# Side-chain substitutions in a minibinder for a CRISPR-associated protein

The target was a CRISPR-associated protein from Eubacteriales.

Target sequence: MFLNFSNHPSDRWNKAQRQAAERYGEIRDVPFPDVPSLAKTEEITILANQYSERIIRQHPDCVMCQGEFTLTMAVVRRLQKAGILCVCACSERRAVEEHMSDGTTKKTAIFEFVQFRPYEKNRRNVENDKGIKV

Starting minibinder: SNEDFKDSPKVQKKFEKIISEIGKKEYGFTDKEAKEFTKDSIEDLKKNEFYDTPNVVTILKDLLRLWVEDFRKKLARQ

Here is the predicted structure of the unmutated complex.
Amino acid sequence: MFLNFSNHPSDRWNKAQRQAAERYGEIRDVPFPDVPSLAKTEEITILANQYSERIIRQHPDCVMCQGEFTLTMAVVRRLQKAGILCVCACSERRAVEEHMSDGTTKKTAIFEFVQFRPYEKNRRNVENDKGIKV
Amino acid sequence: SNEDFKDSPKVQKKFEKIISEIGKKEYGFTDKEAKEFTKDSIEDLKKNEFYDTPNVVTILKDLLRLWVEDFRKKLARQ
């Protein structure tokens, strides 16, 4: 199961991104919470504990984590400690030109999905999970 | 005030009112459902240190979004 923990609903993803996620199975959304700009670190910790517990109990094979940086970091650390693969979506911005029937040119930006890139693992979490004696 | 909500009956009544109104307005609960949802949500809040801060309504909405799923499953089993 692929779990989308972001502010980008999966029903709006293009085919390439949806197919890449479906390699892990069914896609489920957990919307990213609203993080107030004045939130204290203690409030981020409460959100991280609650959202991480909810995500872990669903037993995902992969979790896309994208949103407000401090909450994202706190959730990724907890999920990695539980042995869960955490990724973000990498996209490439491209300019597209369309020639209109009135002789004008319309320029737009499109975003092409490239890959899900794993978050770098914390060495301490990996050692603890494997029970390595130091 | 930075008083923990579970140590103040006044603050707890404030949170109960906020949670009940969120349940009705945002999730379409009936009065009976909102009362039960509020009771369950207060029990979950008591497991944490939670304070009456300027952010309280936003943080409650974020938490309630999670707990509504459990509550709806409970209703479906009844």

All structures and binding changes described here are a computational model's predictions, not experimental observations.

## Round 1: N55->A

In silico, the N55->A variant's affinity improved over the starting design. In the binder's third helix, N55 had rested against target P36 and E43, hydrogen bonding to E43 and to the backbone of L38. Alanine gave up those bonds and sat against target P36 and A39. A small, helix-friendly side chain may have suited this loop well enough to outweigh the loss. The substitution was carried forward.

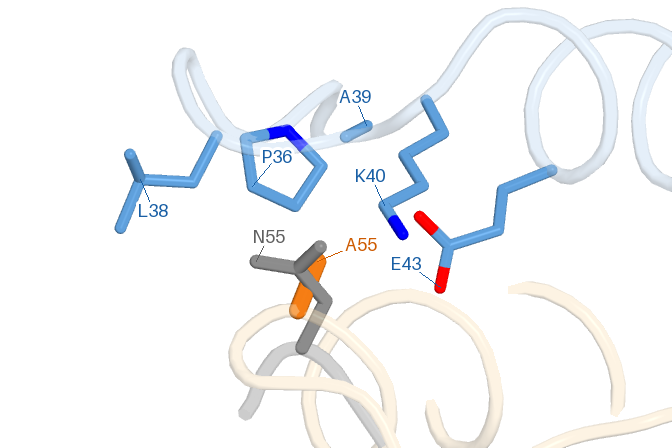
N55->A, with the old side chain in gray, the new one in orange, and target P36, L38, A39 and E43 in blue. Throughout, dashed lines are the polar contacts of just the one model drawn; a bond that most other predictions lack is treated as absent in the text.

## Round 2: A55->E

Introducing A55->E sharply lowered predicted affinity relative to the best design so far. Glutamate reached target L38 and E43 as well as P36 and A39, but that put its negative charge beside E43's. Repulsion, perhaps along with crowding, probably cost more than the extra contact was worth. A55 stayed.

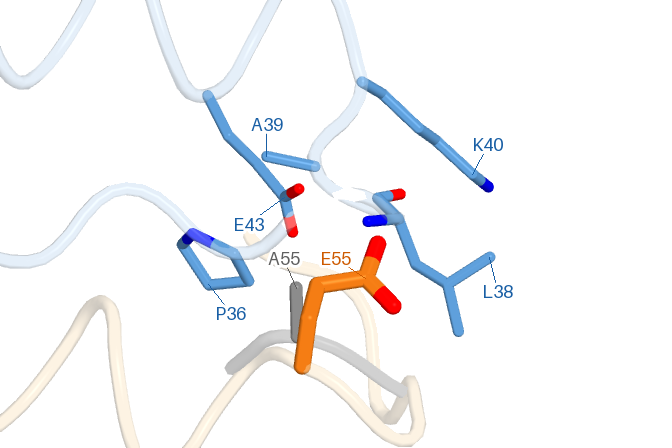
A55->E beside target P36, L38, A39 and E43.

## Round 3: L66->R

With L66->R, modelled binding came out far weaker than for the best design so far. L66, further along the third helix, had nestled among target Q50, Y51 and R54, with a backbone hydrogen bond to R54. The variant could not be placed reliably on the target, so its contacts are unknown. A long, positive side chain may have been a poor match for a snug site bordered by another arginine. Leucine was retained.

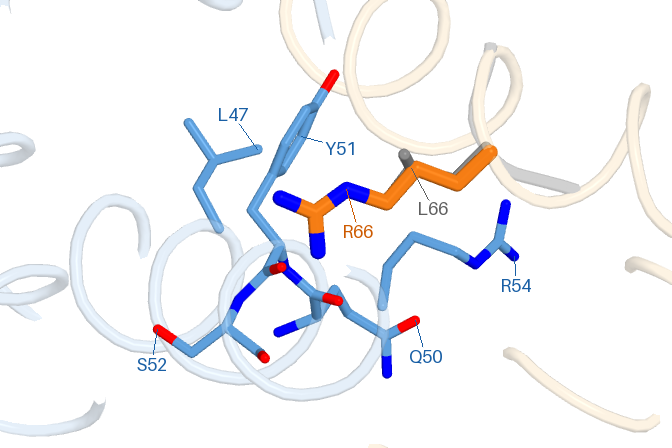
L66->R laid onto the earlier design's pose, near target L47, Q50, Y51 and R54.

## Round 4: I59->V

The I59->V variant's computed affinity declined relative to the best design so far. At this third-helix position, both side chains touched target P36, E43 and L47. Valine is one carbon smaller, so it plausibly filled the same space less completely. I59 was kept.

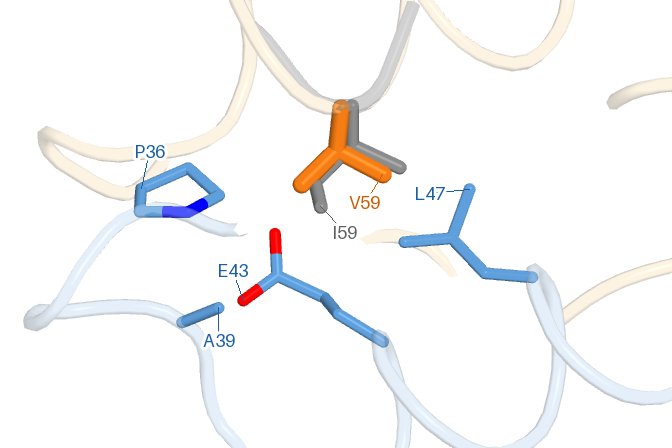
I59->V among target P36, A39, E43 and L47.

## Round 5: A55->L

Putting A55->L into the binder greatly reduced its predicted affinity. Whereas alanine had fitted against target P36 and A39, the leucine variant yielded no trustworthy bound structure. Since uncharged leucine and charged glutamate both fared badly, limited room was the likeliest shared cause. The best design so far kept its alanine.

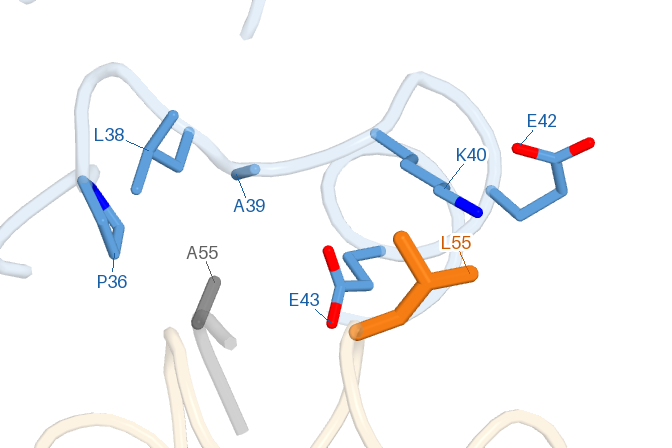
A55->L overlaid on the earlier design's pose, with target P36, L38, A39 and E43.

## Round 6: D62->S

With D62->S, predicted binding was weaker than for the best design so far. From the middle of the third helix, aspartate had contacted target P33, D34 and L47 and hydrogen bonded to the D34 backbone. Serine lost all of these, preserving only the binder's backbone hydrogen bond to target Y51. Those losses may have contributed, with serine offering nothing in return. It was not adopted.

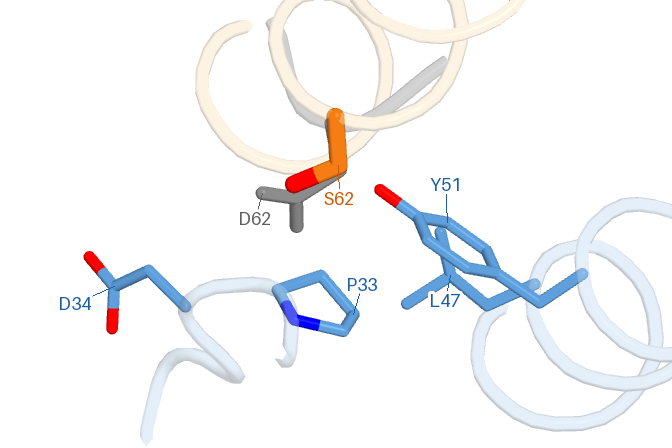
D62->S near target P33, D34, L47 and Y51.

## Round 7: D62->G

In silico, the D62->G variant's affinity rose above that of the best design so far. Glycine shed the same contacts as serine and kept the same backbone bond to target Y51, so contacts alone cannot explain their opposite outcomes. Possibly, having no side chain let the helix settle more comfortably without burying a polar group. G62 was carried forward.

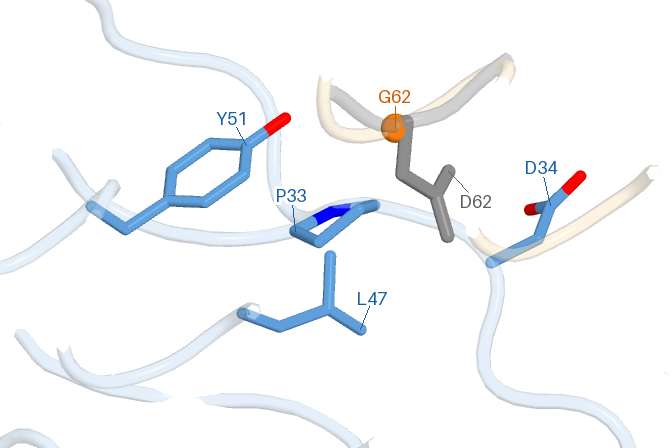
D62->G near target P33, D34, L47 and Y51.

## Round 8: V56->S

Introducing V56->S raised predicted affinity over the best design so far. Both residues, early in the third helix, only grazed target E43, and the contact changes lay elsewhere. Binder N48 gained contact and a hydrogen bond with target Q50, binder Y51 met target E42, and binder F50 eased away from target I46. Serine may have helped indirectly, by letting the neighboring loop and second helix shift. It joined the design.

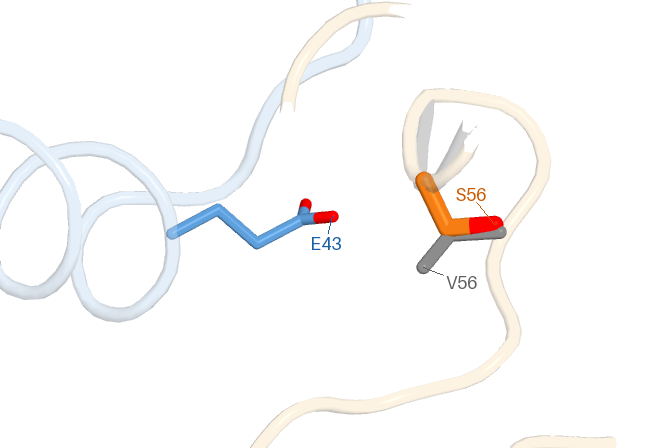
V56->S beside target E43.

## Round 9: D44->L

With D44->L, computed binding came out about equal to the best design so far. Neither side chain at this second-helix position made lasting contact with the target, which probably explains why trading a charge for a hydrophobic group mattered so little. D44 remained.

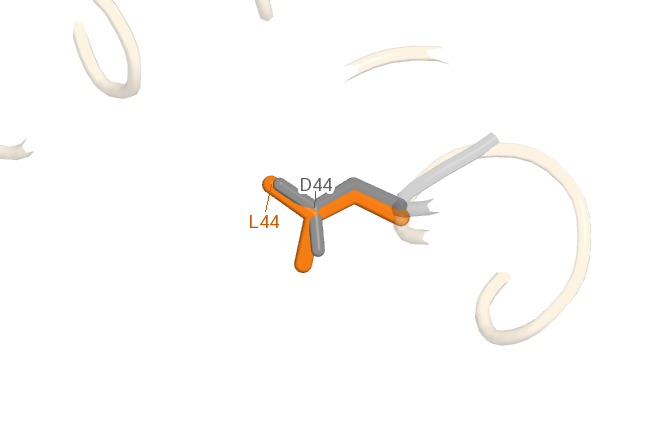
D44->L, with no target residue close enough to be drawn.

## Round 10: F5->V + Y51->K

The F5->V + Y51->K variant's modelled affinity improved on the best design so far. Both positions lay in binder loops, and position 5 had no stable target contact before or after. Binder Y51 had leaned on target E42, which lysine only brushed. Meanwhile, binder N48 traded its interactions with target Q50 for contact with I46.

A positive charge near acidic E42 could have helped, but neither substitution was tested alone, so neither can take the credit. Both were carried forward.

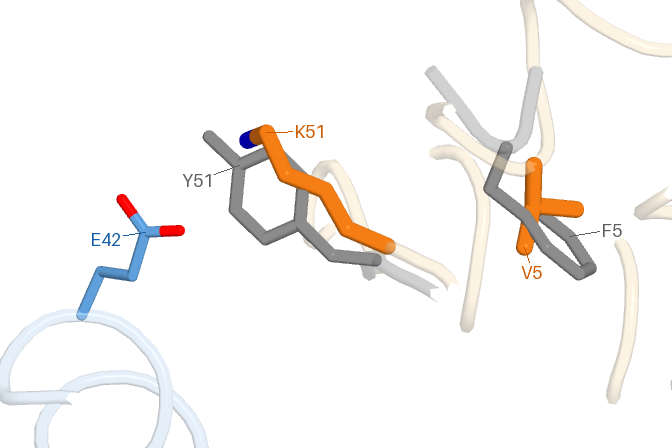
F5->V + Y51->K, shown with target E42.

## Round 11: L63->A

Introducing L63->A lowered expected affinity compared with the best design so far. Leucine had reached from the third helix to target I46, L47 and Q50, whereas alanine scarcely reached L47. Binder N48 regained its hydrogen bond to target Q50, and binder F50 returned to I46, but these apparently could not replace leucine's hydrophobic coverage. L63 stayed.

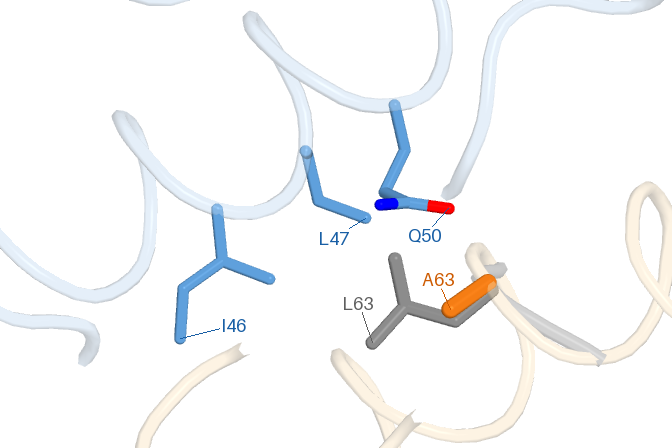
L63->A facing target I46, L47 and Q50.

## Round 12: F50->R

With F50->R, predicted binding was much weaker than for the best design so far. By now this loop phenylalanine only skimmed target I46. Arginine formed a salt bridge with target E43, but binder N48 lost its packing against I46, as did binder W67 against Q50. The new charge pair seems to have come at the expense of the surrounding fit, and F50 was retained.

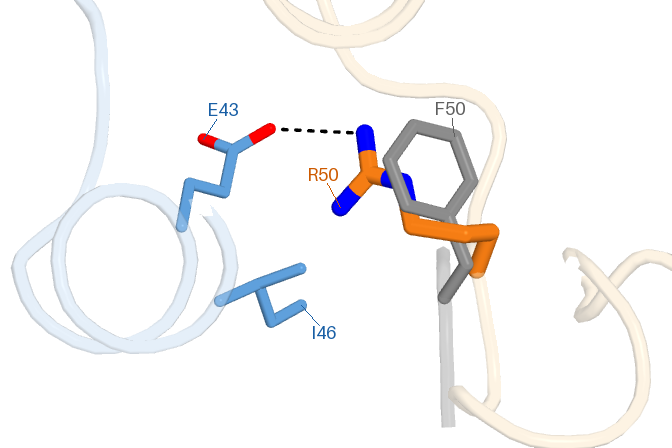
F50->R near target E43 and I46.

## Round 13: W67->Q

The W67->Q variant's computed affinity fell below that of the best design so far. This third-helix tryptophan had both lain against target Q50 and hydrogen bonded to it. Glutamine can also form hydrogen bonds, yet it held no steady contact, suggesting that the large, rigid ring mattered. W67 was kept.

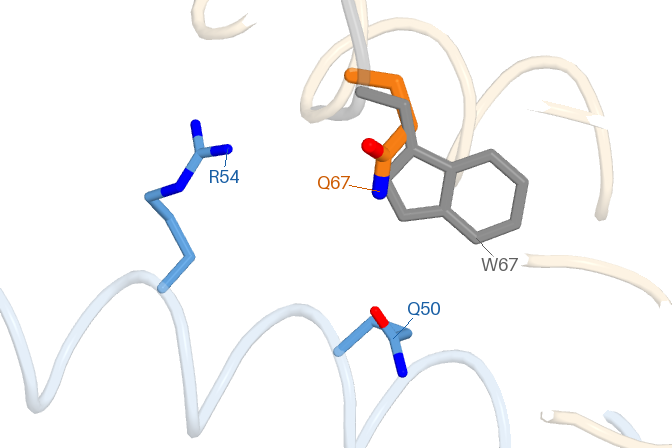
W67->Q beside target Q50 and R54.

## Round 14: R65->W

Introducing R65->W left predicted affinity about level with the best design so far. From the third helix, arginine had touched target P31. Tryptophan reached both P31 and V30, but binder D70 lost its salt bridge to target R57. The gain and loss may have cancelled out, and R65 remained.

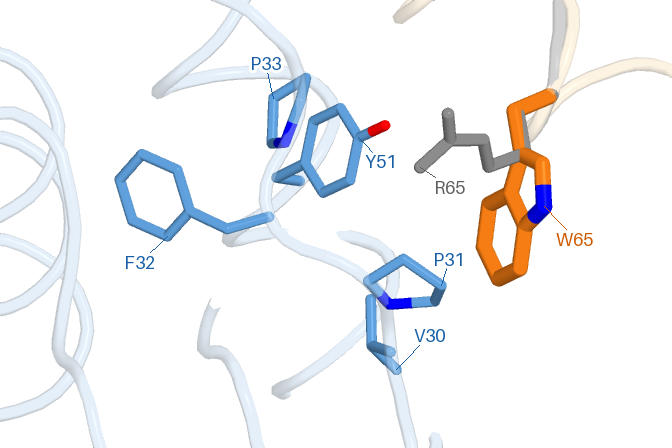
R65->W near target V30, P31, F32, P33 and Y51.

## Round 15: L66->D

With L66->D, modelled binding came out far weaker than for the best design so far. As with arginine, no dependable bound arrangement emerged. Aspartate might have seemed a partner for target R54, but the steep drop with either charge pointed to a need for nonpolar bulk against target Q50, Y51 and R54. Leucine again stayed.

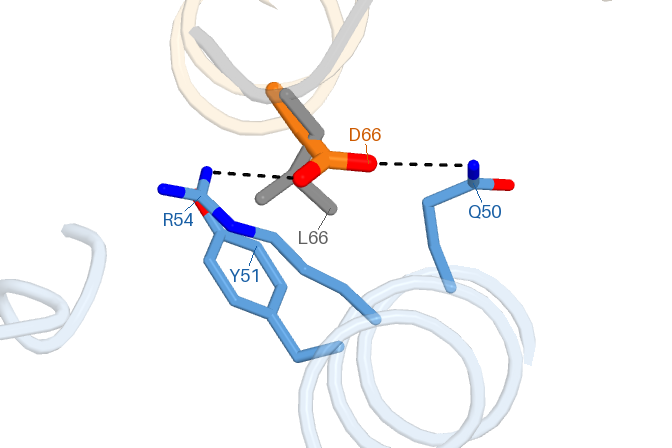
L66->D laid onto the earlier design's pose, with target Q50, Y51 and R54.

## Round 16: E69->G

In silico, the E69->G variant's affinity was on par with the best design so far. Glycine removed a salt bridge from the third helix to target R54. Binder L66 also lost its backbone bond to R54, and binder D70 its bridge to R57. A new salt bridge between binder K51 and target E42 may have compensated. The substitution was not carried forward.

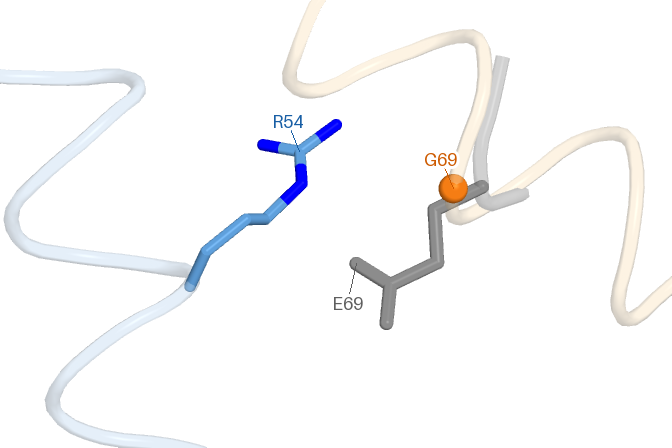
E69->G beside target R54.

## The overall best design

The best design came from round 10 and combined F5->V + Y51->K + N55->A + V56->S + D62->G. Its predicted binding was far stronger than the starting design's, and its interface was modelled with confidence.

Final sequence: SNEDVKDSPKVQKKFEKIISEIGKKEYGFTDKEAKEFTKDSIEDLKKNEFKDTPASVTILKGLLRLWVEDFRKKLARQ

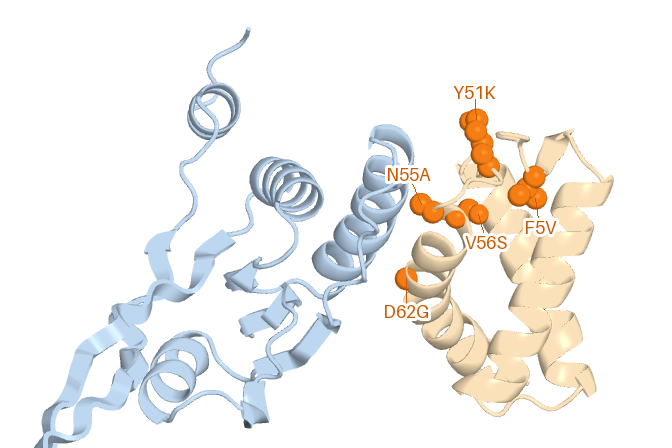
The whole final complex, with the target in pale blue, the binder in pale orange and side chains that differ from the start as orange spheres.

## What this target wants from a binder

The predictions favored a hydrophobic face on the binder's third helix: I59 against target P36, E43 and L47; L63 against I46, L47 and Q50; L66 among Q50, Y51 and R54; and W67 against Q50. They also favored very small residues beside the target's loop, with alanine at binder position 55 and glycine at 62. Serine at 56 was preferred to valine, and V5 and K51 were supported only as a pair.

Polar contacts bordered this core. Binder T53 hydrogen bonded to target E43, while the acidic E69 and D70 faced the target's R54 and R57 patch, although E69 could be replaced with little predicted change.

The changes to avoid, by these predictions, were bulk at binder position 55, serine at 62, either charge at 66, arginine at 50, and smaller side chains at 59, 63 or 67. Overall, the modelled interface appeared to reward close fit more than an extra hydrogen bond or salt bridge.